How do you get a small protein to hold on to a surface where greasy side chains sit among charged ones? That is the problem at this largely helical site on our target, a Rap1a immunity protein domain-containing protein from Betaproteobacteria.

Here is the target sequence, possibly a single domain of that protein: MYMNVRRFMLILCVFAAGIAPSHAEQIQKQFITSQEVREWSMSSDADIRNKFSGFVLGIHDAFNELFFCTQSSVSGLDIELTARAYLSANSQLRHKSGADVIRQSLSDAYKCGKR

And here is the starting design, a 75-residue minibinder: ETFEEMIRESGLSEEQLEEFERLLNRSISLMAASILRNDGGLSEEEARARAEEQMTESLPQAILLDYQESVKRRQ

Structure prediction before any mutation:
Amino acid sequence: MYMNVRRFMLILCVFAAGIAPSHAEQIQKQFITSQEVREWSMSSDADIRNKFSGFVLGIHDAFNELFFCTQSSVSGLDIELTARAYLSANSQLRHKSGADVIRQSLSDAYKCGKR
Amino acid sequence: ETFEEMIRESGLSEEQLEEFERLLNRSISLMAASILRNDGGLSEEEARARAEEQMTESLPQAILLDYQESVKRRQ
Repeated sequence: MYMNVRRFMLILCVFAAGIAPSHAEQIQKQFITSQEVREWSMSSDADIRNKFSGFVLGIHDAFNELFFCTQSSVSGLDIELTARAYLSANSQLRHKSGADVIRQSLSDAYKCGKR
Repeated sequence: ETFEEMIRESGLSEEQLEEFERLLNRSISLMAASILRNDGGLSEEEARARAEEQMTESLPQAILLDYQESVKRRQ
């Protein structure tokens, strides 16, 4: 067949270039750890607690109705309380992504109904 | 400043102090639920006792400060 040598060499180049390592375990880029969020949540400094509040409520707004469901009666204070309690009870998660831990805290507390 | 001093100086009404106490109890209950999930061998009473032991003074202080801010924003 008139193309066999080129196809063979292309196969060898792909094979010799290596099977690209299977998607290397992607270390998800994370800026903020759970420990940092916990420390913000307990600060006596209002500016730092406001950073905590903004972070937690931002996670809520991004994922509400996707991973958890807050009813209209649920206040921002309730959501922040939930996150604080979870961070305090789960210090073993201190090196995990702050965003992931906050999302999980809300998922545990605010189940969606039938879906 | 101690948590007791902060409560004394908070200016919260009796109704507001009761509401704040409910927030603290909810915080303890949420912590206890996580402790039970992490160690299913505990009773609910044991999990709550551990939650109370793990609650540092900074946590109820932060909850109080944020509660006071929420009260100020209610108009």

Every structure and binding outcome here is computed; none is measured.

At the outset, binder helix 2 lies along the target's L81, A85 and A89, while helix 4 meets its M42, R49 and R84. Each trial makes mutations in the parent, meaning the best binder so far.

Trial 1 is L23F+M31S+N38L, all in helix 2. In the parent, L23 rests on target L81, M31 covers target A85, S88 and A89, and N38 hydrogen-bonds to target N90. Should these mutations be made, recognition is predicted to deteriorate sharply. No reliable pose emerges, so we can only suspect the loss of methionine's bulk or asparagine's hydrogen bond.

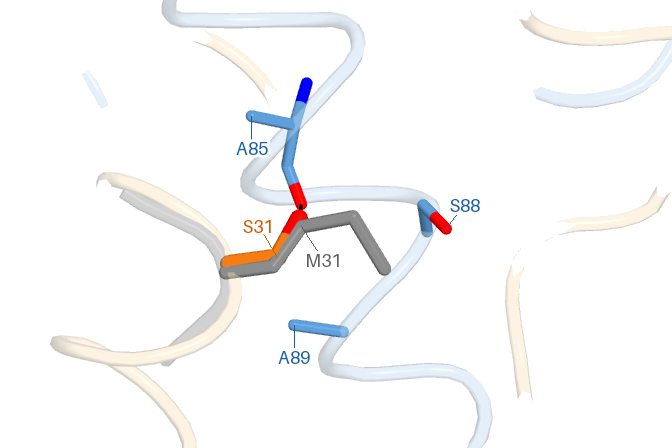
M31S beside target A85, S88 and A89, with the old side chain gray, the new one orange and target residues blue. Dashes in these pictures mark polar contacts in a single prediction; a bond that most other predictions lack is treated as absent in the text.

Trial 2 is N38I+Q54T+A62E. N38 bonds to target N90, Q54 in helix 3 grazes target S88 and A89, and A62 in helix 4 sits against target M42. Predicted affinity stands far below the parent's. Again the pose is uncertain, though a charged glutamate plausibly makes a poor neighbour for methionine.

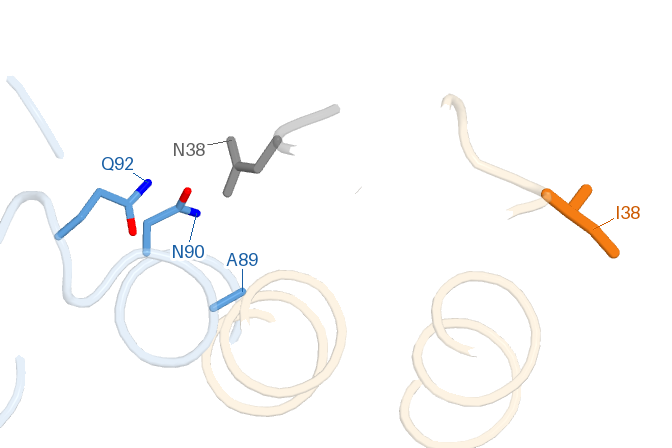
N38I, with the variant laid onto the parent's pose, near target A89, N90 and Q92.

Trial 3 is S27F+R37K+L59M. In helix 2, S27 touches target L81 and R37 pairs with target D108; in helix 4, L59 leans on target R84. The computed outcome is positive for binding, and this becomes the parent. F27 spans target L81, R84 and A85, K37 keeps the salt bridge, and M59 reaches target M42 and S88. The ring probably buries nonpolar surface that serine leaves open, but the mutations share the credit.

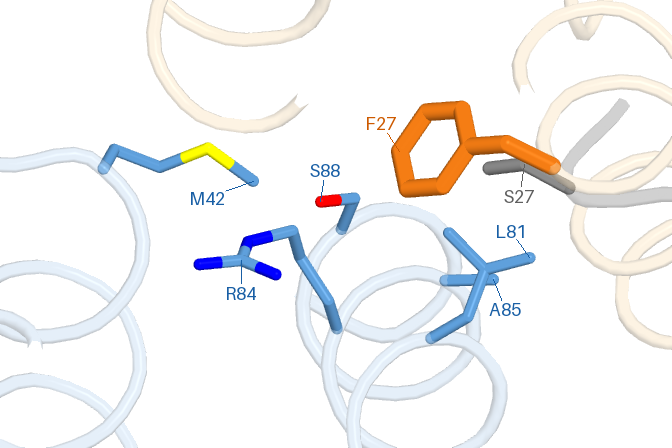
S27F with target M42, L81, R84, A85 and S88.

Trial 4 is S58A+P60L+E69A, in helix 4. S58 brushes target M42, and the others have no lasting partner. These mutations make the modelled binder bind about as before, so the parent stays. Binder L30 gains contact with target T82, but the mutated positions remain peripheral, which may explain the indifference.

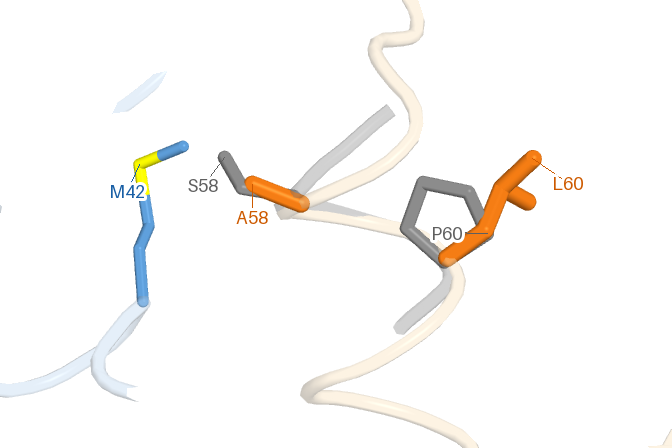
S58A+P60L with target M42.

Trial 5 is L30Y+A62S+E69I. L30 in helix 2 lies on target L81 and A85, A62 meets target M42, and E69 has no steady contact. If the binder takes these on, its predicted engagement is severely impaired. Yet Y30 adds target T82, and S62 hydrogen-bonds to the backbone of target M42. The contacts don't explain the loss; perhaps burying hydroxyls costs more than it returns.

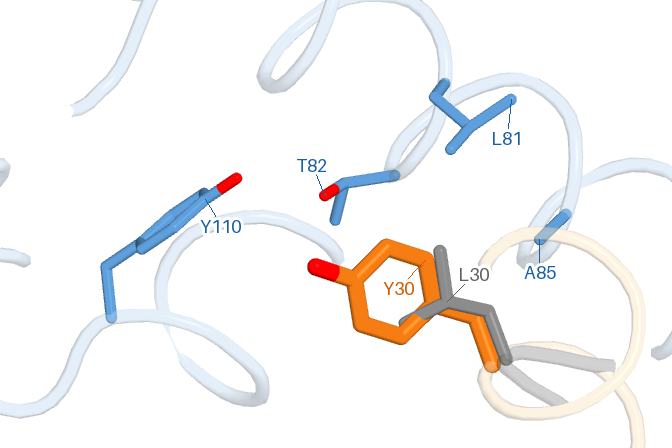
L30Y with target L81, T82, A85 and Y110.

Trial 6 is F27L+S58Y+A62V. F27 covers target L81, R84 and A85, while S58 skims target M42 and A62 rests on it. With these mutations, recognition is expected to deteriorate greatly. L27 keeps the ring's partners and Y58 hydrogen-bonds to target R38, but binder M31 loses target A89 and binder M59 loses target M42. Added bulk around that target methionine may disturb the fit.

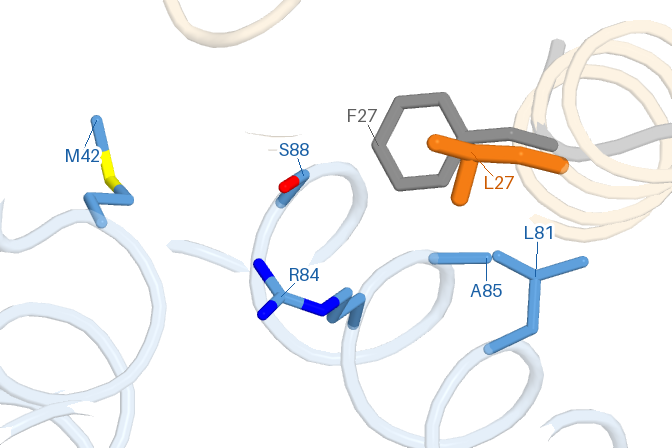
F27L with target M42, L81, R84, A85 and S88.

Trial 7 is E14P+R22A+S58G. E14 and R22 in helix 2 make no stable target contact, and S58 just reaches target M42. Computed affinity stands about level with the parent's, and we keep the parent. Binder M59 trades target S88 for R84, but the replaced side chains apparently contribute little.

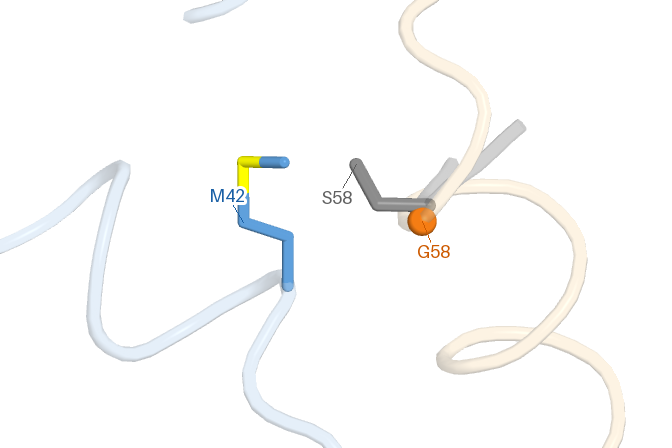
S58G with target M42.

Trial 8 is E1M+L24I+Q54E. E1 at the terminus and L24 in helix 2 lack steady partners, while Q54 grazes target S88 and A89. The computed outcome is essentially flat, and nothing carries forward. E54 loses that light touch, and binder L23 comes off target L77 and L81, suggesting that those contacts are dispensable.

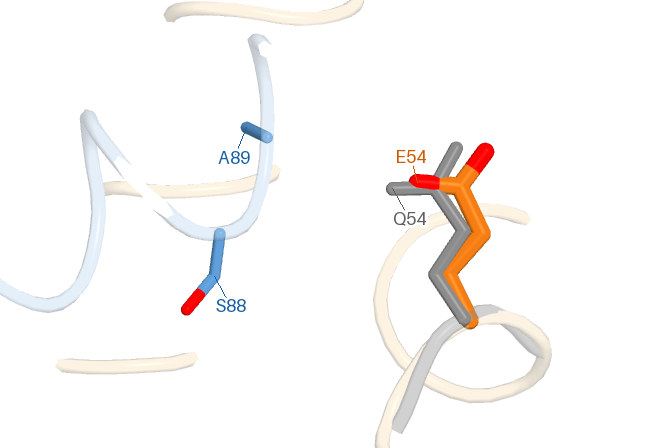
Q54E with target S88 and A89.

Trial 9 is F27V+M59I+L65Q. F27 spans target L81, R84 and A85, M59 touches target M42 and S88, and L65 in helix 4 lies along target R49. The mutations make the binder bind worse in the prediction. Q65 gains a hydrogen bond to that arginine, but V27 loses target R84, I59 loses target S88, and binder R26 and L30 leave target L81. Shorter, branched side chains probably cover this surface less well.

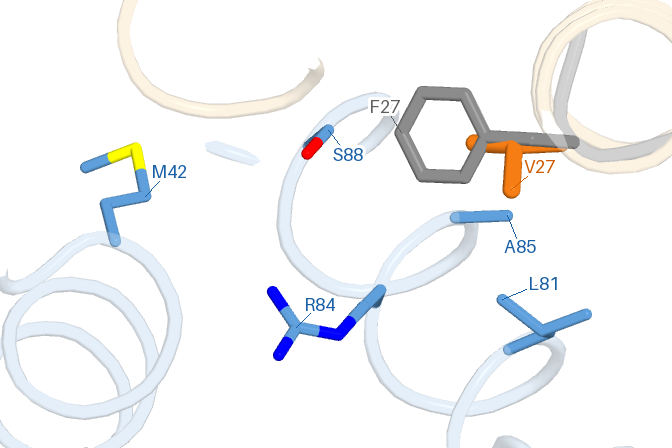
F27V with target M42, L81, R84, A85 and S88.

Trial 10 is L30Y+N38H+S58D. L30 sits on target L81 and A85, N38 bonds to target N90, and S58 brushes target M42. If the binder adopts these, we expect impaired engagement. Y30 adds target T82, H38 keeps the hydrogen bond, and D58 forms a salt bridge with target R38, although binder I63 loses target R84. Both designs with Y30 fall behind, so tyrosine may suit this spot poorly.

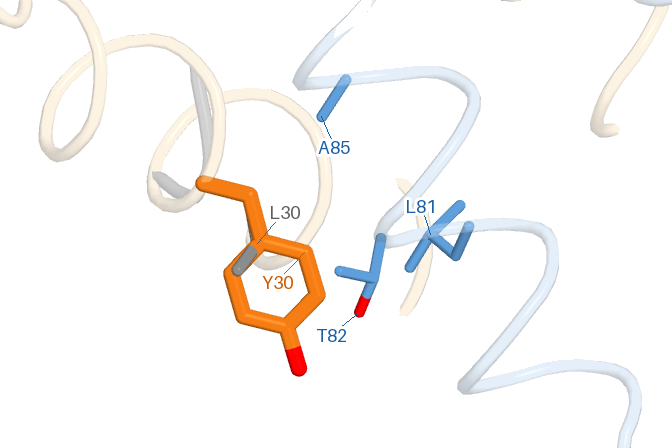
L30Y with target L81, T82 and A85.

Trial 11 is N38H+Q54Y+A62Q. N38 bonds to target N90, Q54 skims target S88 and A89, and A62 abuts target M42. Should we make these mutations, modelled recognition deteriorates steeply. Here H38 loses the hydrogen bond, and while Q62 touches target M42, binder M59 no longer does. Every replacement of A62 accompanies a large drop, which suggests a small nonpolar niche, though none is tested alone.

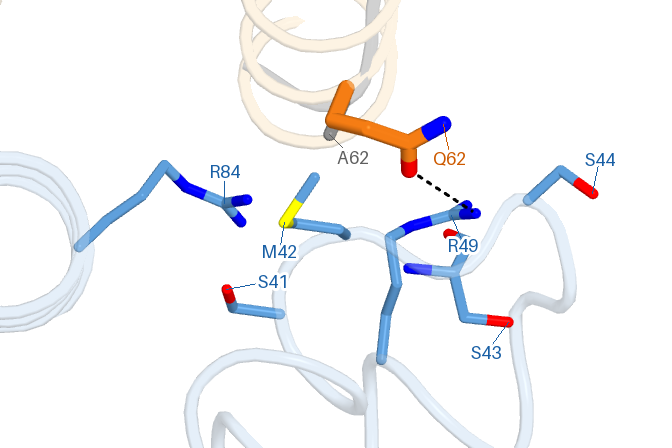
A62Q, with the parent laid onto the new pose, near target residues including M42, R49 and R84.

Trial 12 is L23K+I35F+T56P. L23 contacts target L77 and L81, I35 in helix 2 hardly reaches target A89, and T56, in a loop, has no steady partner. Predicted affinity stands above the parent's, so this is our new parent. K23 forms a salt bridge with target D78, F35 settles on target A89, and P56 meets target M42 and S88, while binder M59 moves from target S88 to R84. Charge pairing, wider packing and a stiffer loop could each contribute.

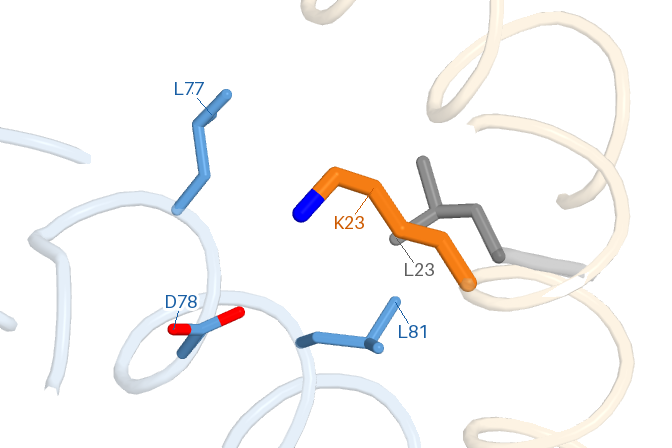
L23K with target L77, D78 and L81.

Trial 13 is E44P+S58A+S70D. E44 in helix 3 has no regular contact, S58 grazes target M42, and S70 in helix 4 touches target L77. Computed against the parent, the outcome is roughly flat, so the parent stands. A58 sits more fully on target M42 and D70 still meets target L77, apparently minor adjustments at the rim.

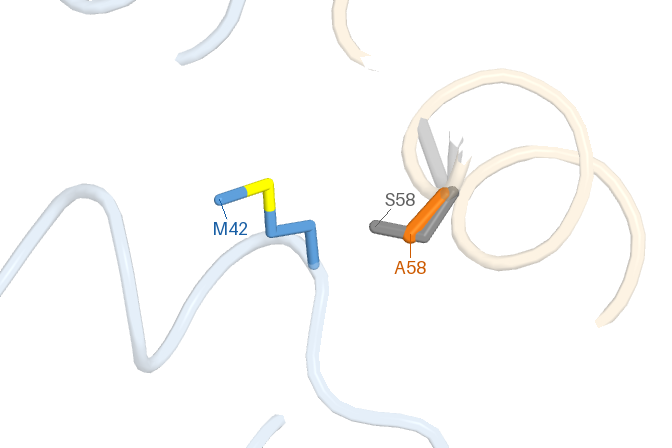
S58A, with the parent laid onto the new pose, beside target M42.

Trial 14 is S58A+L65R+E69A. S58 skims target M42, while L65 lies against target R49 and E69 forms a salt bridge with it. The modelled binder binds much the same, and the mutations are set aside. A58 settles on target M42, the bridge disappears, and R65 touches target S44 and R49 despite the latter's like charge. Water may screen these charges, or the added packing may compensate.

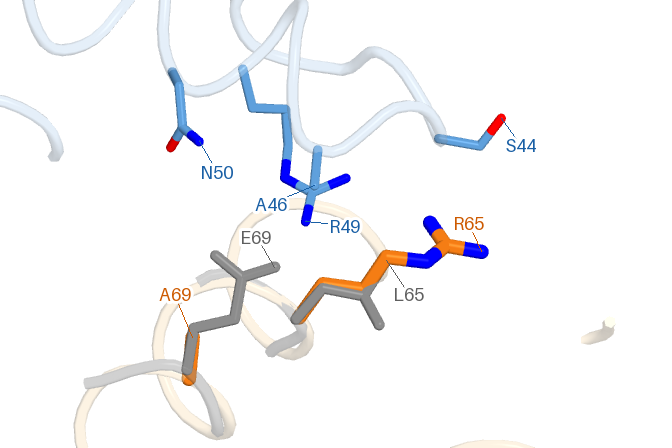
L65R+E69A with target S44, A46, R49 and N50.

Trial 15 is E1M+I7V+S29G, at the terminus and in helices 1 and 2. None of these residues consistently touches the target. If the binder takes them on, engagement is predicted to be preserved, and the parent remains. The replacements find no partners either, which is presumably why little changes.

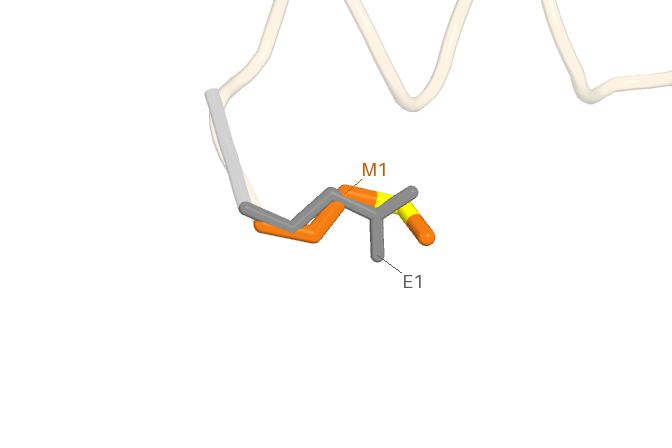
E1M, with no target residue close enough to draw.

Trial 16 is F27S+P56T+S58E. F27 covers target L81, R84 and A85, P56 rests on target M42 and S88, and S58 brushes that same methionine. With these mutations, predicted recognition deteriorates badly. The pose shifts, S27 and E58 make only glancing contact, and T56 has no steady partner. Undoing F27 and P56 together suggests that their packing matters, without telling us which matters more.

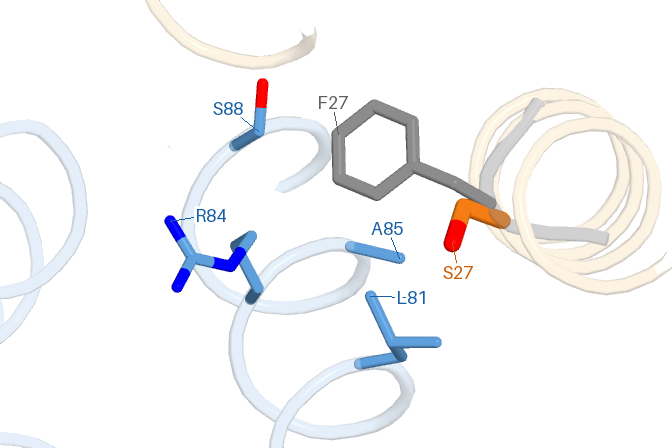
F27S with target L81, R84, A85 and S88.

Trial 17 is M31F+F35I+L65W. M31 lies across target A85, S88 and A89, F35 on target A89, and L65 on target R49. Modelled affinity stands far below the parent's. W65 adds target S44, but F31 misses target A85 and I35 scarcely reaches target A89. Binder F27, L30 and S34 also lose target L81, A85 and N90, respectively. A rigid ring in place of flexible methionine may unseat helix 2.

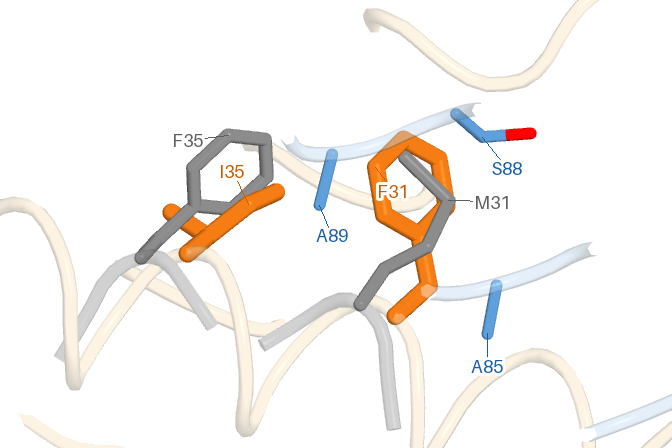
M31F+F35I with target A85, S88 and A89.

Trial 18 is K37N+M59N+I63F. K37 pairs with target D108 near target K111, M59 touches target M42 and R84, and I63 in helix 4 meets target L81 and R84. The computed outcome is strongly negative for binding. F63 keeps its partners and N59 bonds to the backbone of target M42, but the pose shifts, the salt bridge goes, and binder P56 loses its packing. A new hydrogen bond probably cannot repay those losses.

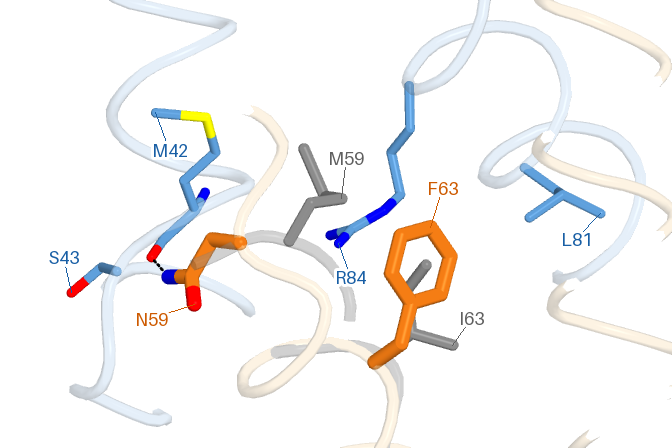
M59N+I63F, with the parent laid onto the new pose, near target M42, S43, L81 and R84.

The best design overall is therefore that of trial 12. It carries L23K+S27F+I35F+R37K+T56P+L59M, has a confidently modelled interface, and is predicted to bind far better than the start.

Here is its sequence: ETFEEMIRESGLSEEQLEEFERKLNRFISLMAASFLKNDGGLSEEEARARAEEQMPESMPQAILLDYQESVKRRQ

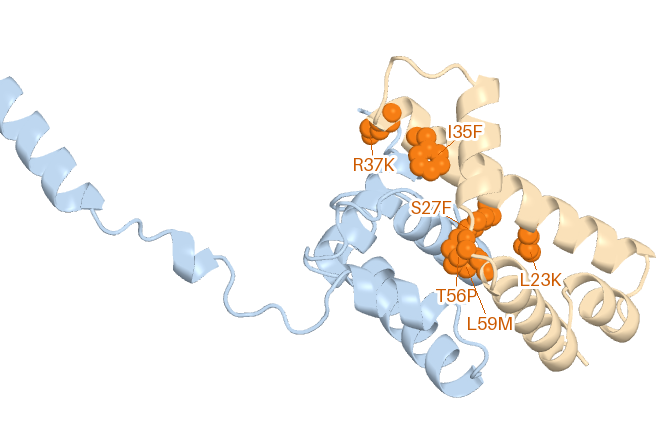
The final complex, with the target pale blue, the binder pale orange and side chains that differ from the start as orange spheres.

So what does this target want? Remembering that the mutations come in groups, we can say that the predictions favor a broad nonpolar face. On binder helix 2, that means phenylalanine at 27, leucine at 30, flexible methionine at 31 and phenylalanine at 35, covering the target from L81 to A89. Around target M42, they favor proline at binder position 56, methionine at 59 and a small alanine at 62, with isoleucine at 63 against target L81 and R84.

Around that face, they favor matched polar partners: binder K23 and K37 for target D78 and D108, binder S34 and N38 for target N90, and binder D66, never varied here, for target R49 and R84. Binder position 58 tolerates small residues, and the salt bridge from 69 seems optional. The predictions disfavor designs that shrink 27, put tyrosine at 30, swap M31 for serine or a ring, replace N38, make 59 polar or enlarge 62, even when the change brings a new hydrogen bond or salt bridge.